User: The target is 5-carboxymethyl-2-hydroxymuconate isomerase from Roseobacteraceae, and the starting design is a 91-residue minibinder.

Target sequence: MPHVVIEYAEAHLGEPAITALMQAAYEVCATSGVMQPEDVKVRAIPLRHLLLQGGAESFVHITLSLLAGRTPEQKEGHAIALRTRLTADFPDIDALSIDIRDMDPAAYKNAFGSGERGDRVLV

Starting design: MNLGEFEHPLAALKEARMQAHRYIERGELEEAKRLLREFEEAEPEIRSKLRSMYANPAAMRQAPLPEEEIERSFRRSLARVHELAREVLAQ

How does the binder sit on the target?

Model: Every structure and outcome here is a model's prediction, not an experimental finding. The binder lies mainly against target loops, using helix 1, helix 4 and nearby loop residues. Its H8, L10 and K14 cover target P91 and D92. Further along helix 1, binder R17 forms a salt bridge with target D94 and a hydrogen bond to the backbone of target G55, while binder M18 and H21 rest on the target's G54 to A56 stretch.

Binder P64 meets target D89, and binder L65 and E69 reach the target helix carrying P16, A17 and A20. From helix 4, binder R80 pairs with target E57. This design is the first incumbent, the best so far, on which each variant is built and against which it is judged.

User: Is binding to the target preserved in the A11E variant?

Model: Yes, it is predicted to be essentially preserved. The alanine on helix 1 only grazes target P91, whereas the longer glutamate rests against it. The added contact brings no clear benefit, so the mutation is not kept.

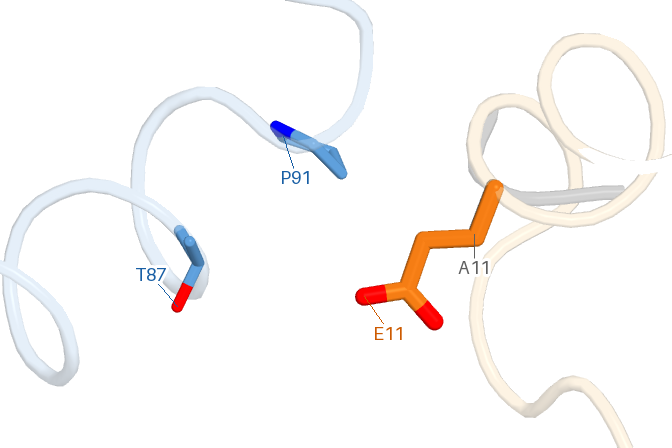
A11E beside target T87 and P91, with the old side chain gray, the new one orange and target residues blue. These views use one predicted model apiece and draw its polar contacts as dashes; the discussion ignores those that don't recur across predictions.

User: Would L65F with E69K strengthen the binder's grip?

Model: No, the predicted grip weakens. In the incumbent, loop residue L65 nestles against target A17, A20 and F90, and E69 on helix 4 leans on target P16. The variant cannot be placed reliably, so its contacts are unknown. The bulkier ring, the charge reversal or both could be responsible, and neither is kept.

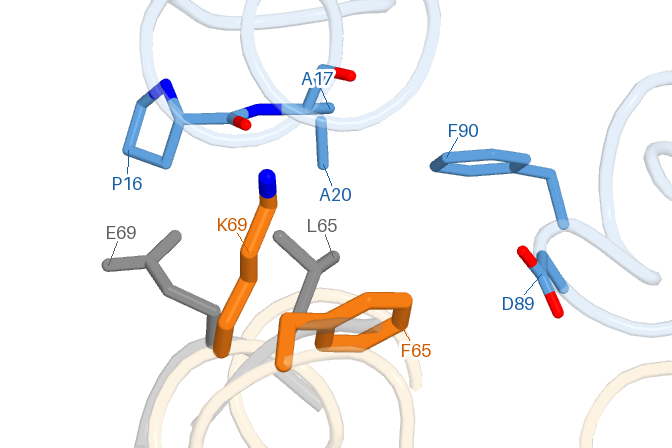
L65F and E69K laid onto the incumbent's pose, near target P16, A17, A20 and F90.

User: What happens to binding in the K14D variant?

Model: It is expected to go down. Binder K14 on helix 1 lies against target D92, and with aspartate there, no dependable arrangement emerges. A short, negative side chain plausibly suits this acidic loop less well than a long, positive one. Lysine stays.

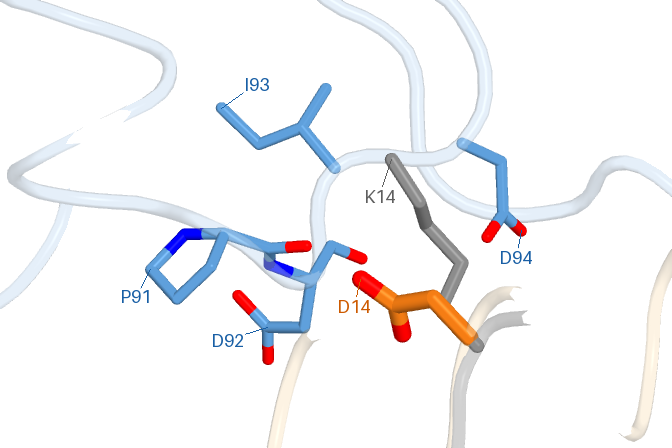
K14D laid onto the incumbent's pose, with target P91, D92, I93 and D94.

User: For L10I with K14L, which way does binding move, if at all?

Model: Downward: modelled binding deteriorates. On helix 1, binder L10 covers target P91 and D92, and binder K14 also touches that aspartate. The variant's position is uncertain. Isoleucine branches closer to the backbone and may fit differently, while leucine removes a positive charge beside an acid. The effects cannot be separated, and both mutations are dropped.

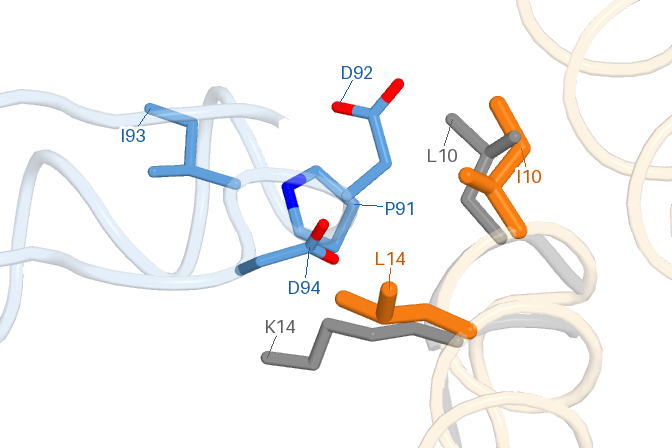
L10I and K14L overlaid on the incumbent's pose, alongside target P91 to D94.

User: Would R80I bind any differently from the incumbent?

Model: Yes, more weakly, by prediction. Binder R80 on helix 4 forms a salt bridge with target E57, which a short, uncharged isoleucine cannot make. The variant has no trustworthy placement, but because this mutation comes alone, losing that pairing is a reasonable explanation. Arginine stays.

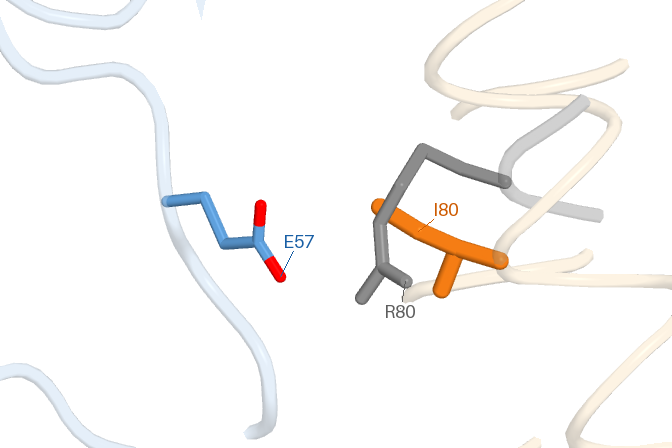
R80I shown with target E57.

User: Is binding preserved with L65W and E69I?

Model: No, predicted binding is reduced. The incumbent's L65 touches target A17, A20 and F90, and its E69 touches target P16; where their replacements would sit is unresolved. Tryptophan, like phenylalanine, may be too large here, but both come with the loss of binder E69, so the cause stays open. The incumbent stands.

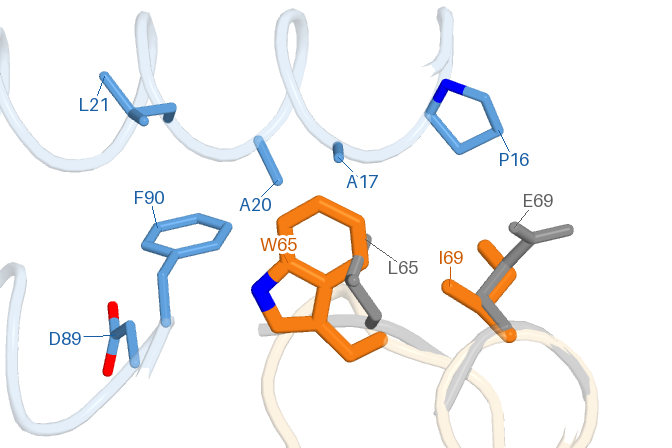
L65W and E69I laid onto the incumbent's pose, near target P16, A17, A20, L21 and F90.

User: Would R17Q with R80H tighten the hold on the target?

Model: No, the computed hold loosens. Binder R17 engages target D94 and the G55 backbone, while binder R80 pairs with target E57. Glutamine and histidine are shorter and largely neutral, so both salt bridges are probably lost, though the variant gives no firm structure to check. Both arginines remain.

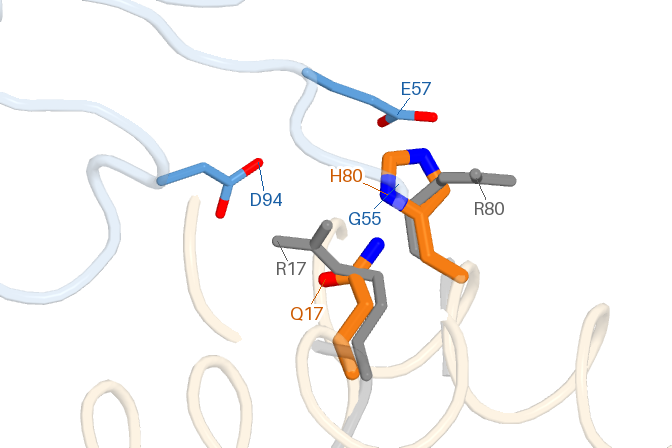
R17Q and R80H overlaid on the incumbent's pose, with target G55, E57 and D94.

User: What happens to binding with L10D and S73A?

Model: It is predicted to fall. Binder L10 rests on target P91 and D92, while binder S73 on helix 4 only brushes that aspartate. How the variant docks is unclear. Trading a nonpolar contact for a negative charge beside target D92 looks unfavorable, but losing the serine hydroxyl could also matter. Neither mutation is kept.

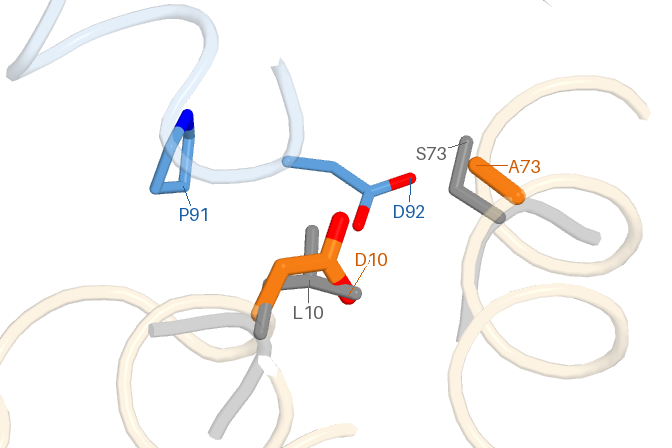
L10D and S73A beside target P91 and D92.

User: For M18E with E67L, what is the direction of any change?

Model: Downward, according to the prediction. Binder M18 on helix 1 lies across target G55, A56 and D94, whereas binder E67 on helix 4 has no lasting target contact. No reliable complex emerges for the variant. The new glutamate may be repelled by target D94, although an indirect effect of E67L cannot be excluded. The incumbent is unchanged.

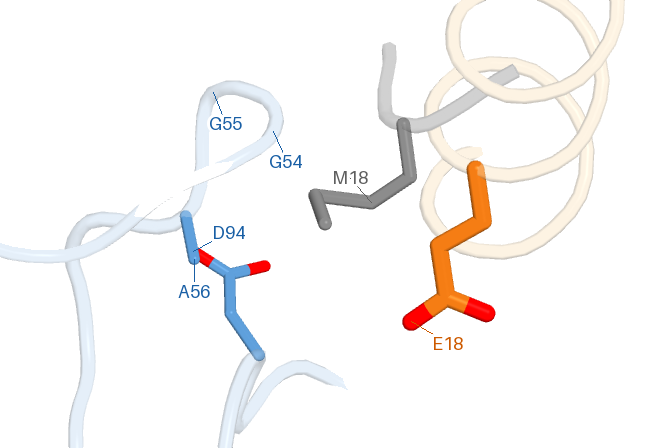
M18E with target G54, G55, A56 and D94.

User: Would A11M with E69D leave binding any different?

Model: Yes, it is modelled as weaker. Binder A11 skims target P91 and binder E69 leans on target P16, but the new side chains cannot be located with confidence. Position 11 tolerates glutamate, which casts some suspicion on the shorter reach of aspartate at 69. Methionine could still carry its own cost, and both are set aside.

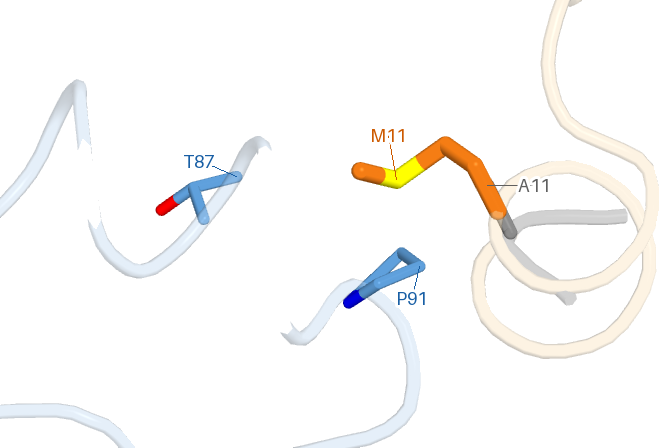
A11M beside target T87 and P91.

User: Is binding preserved with L10K and K14M?

Model: No, it is expected to decline. The original residues cover target P91 and D92, and the variant has no well-defined position. These mutations effectively exchange the places of a nonpolar side chain and a positive one on helix 1, suggesting that where the charge sits matters. The starting design remains the incumbent.

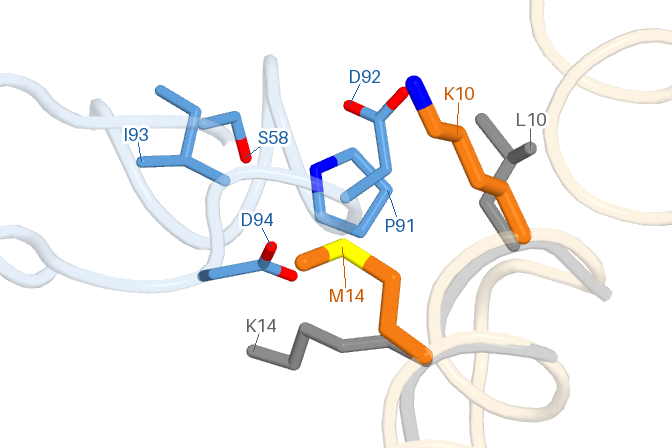
L10K and K14M laid onto the incumbent's pose, with target S58 and P91 to D94.

User: Would H21Y with P64Y strengthen the grip?

Model: No, predicted binding stays roughly where it was. On helix 1, binder Y21 rests on target G54 and G55 as histidine does, and in the loop, binder Y64 keeps proline's contact with target D89. Both sites seem to have room for tyrosine, but it finds no new partners, and the pair is not adopted.

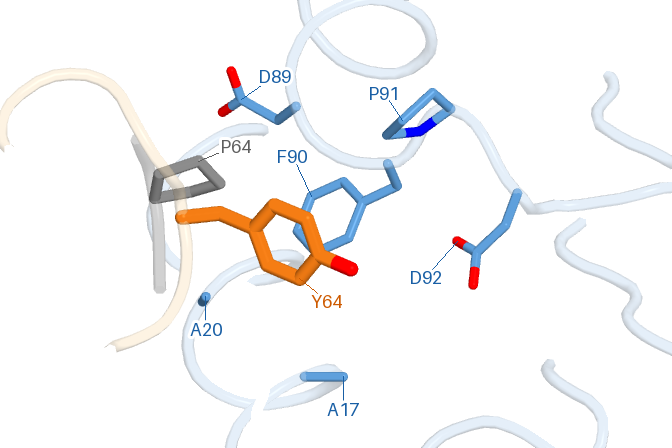
P64Y near target A17, A20 and D89 to D92.

User: What happens to binding in the M18L variant?

Model: It is predicted to go up. Methionine touches target G55, A56 and D94, while leucine retains only the contact with D94, so the contacts alone do not explain the gain. Leucine is less flexible and favors helices, which may steady this site without the negative charge that glutamate brings. The M18L variant becomes the incumbent.

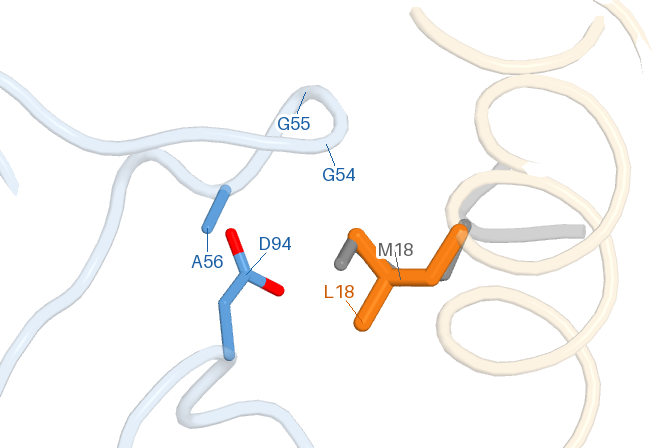
M18L with target G54, G55, A56 and D94.

User: For K14R with S73H, which way does binding move, if at all?

Model: Upward: predicted binding improves greatly. In the current incumbent, K14 hydrogen-bonds to the backbone of target P91 and I93 and lies against D92. Arginine keeps the bond to target P91, gives up the one to I93, and stretches across D92 and D94. On helix 4, histidine turns serine's glancing touch on target D92 into a hydrogen bond. Binder P64 also gains contact with target F90.

Arginine's broad positive group and histidine's longer reach both plausibly suit this acidic loop, but neither can be credited alone. Both join M18L in the new incumbent.

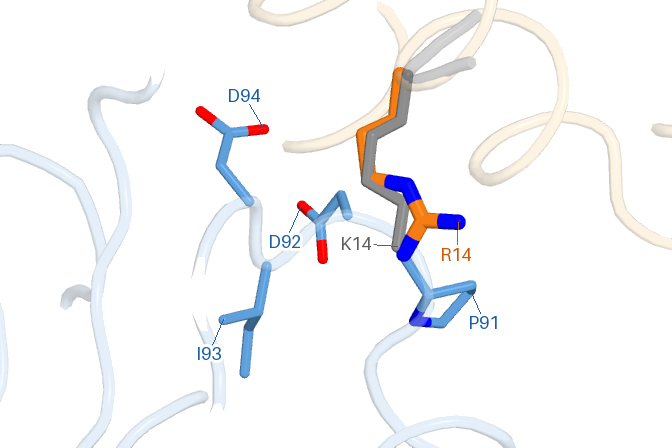
K14R with target P91, D92, I93 and D94.

User: Would E45K with R72I bind any differently from that incumbent?

Model: Yes, more strongly in the model. Binder positions 45, on helix 2, and 72, on helix 4, make no persistent target contact before or after, so direct contacts offer no explanation. An effect on the binder's own shape is possible but speculative. Both mutations are carried forward.

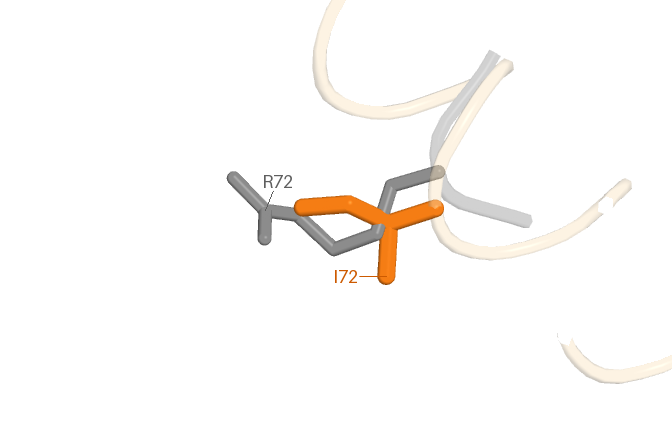
R72I, with no target residue close enough to be drawn.

User: Is binding preserved in the R17N variant?

Model: No, predicted binding is sharply reduced. Binder R17 reaches from helix 1 to pair with target D94 and hydrogen-bond to the G55 backbone. With asparagine, no credible placement is found. It lacks the charge and probably the reach for that double role, a reading that also fits the variant containing R17Q. Arginine stays.

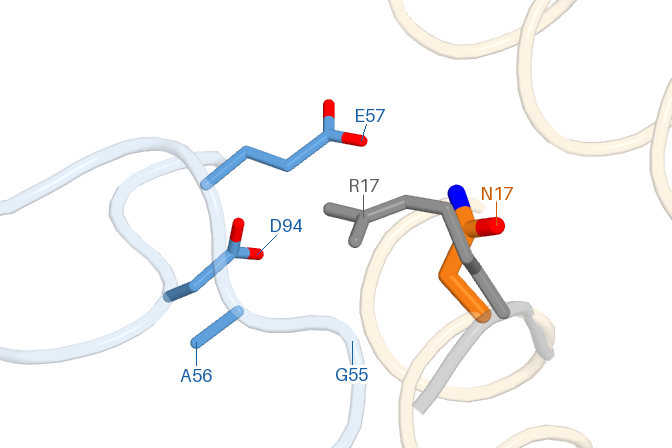
R17N laid onto the incumbent's pose, with target G55, A56, E57 and D94.

User: Which design is best overall?

Model: The one carrying K14R, M18L, E45K, R72I and S73H. It is predicted to bind far better than the starting design, and its interface is modelled with confidence.

Final design: MNLGEFEHPLAALREARLQAHRYIERGELEEAKRLLREFEEAEPKIRSKLRSMYANPAAMRQAPLPEEEIEIHFRRSLARVHELAREVLAQ

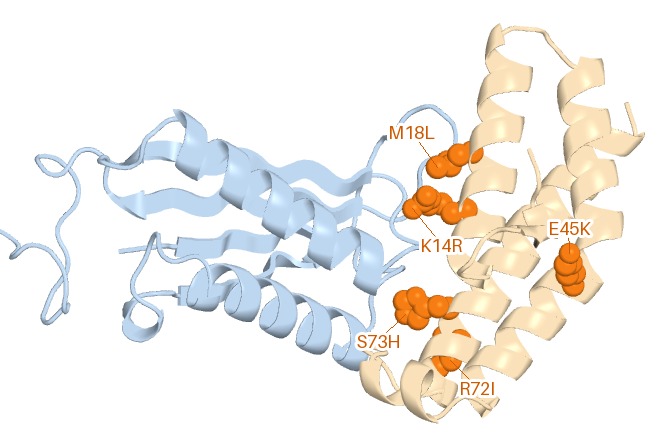
The whole final complex, with the target pale blue, the binder pale orange and side chains that differ from the start as orange spheres.

User: What does this target want from a binder?

Model: The predictions favor long, positive side chains and hydrogen-bond donors facing its acidic loops. Binder R17, against target D94 and G55, and binder R80, against target E57, have direct support from single mutations. Binder R14 and H73, around target D92, are favored as a pair. Beside these polar contacts, leucine is preferred to methionine at binder position 18. K45 and I72 help together, away from the contact surface, for reasons that remain unclear.

The predictions also favor keeping binder L10 on target P91 and D92, and binder L65 and E69 near target P16, though these positions change only alongside other mutations. In the final complex, binder E25 and R76 hydrogen-bond to the backbone of target G54 and H12 respectively, but their importance is untested. Binder positions 11, 21 and 64 show some tolerance without a gain.

The clearest things to avoid are short, neutral replacements for the binder's arginines at 17 and 80, and an acid at 14. On the weaker evidence of paired mutations, the predictions also disfavor acids at 10 and 18, nonpolar side chains at 14, and large aromatic rings at 65.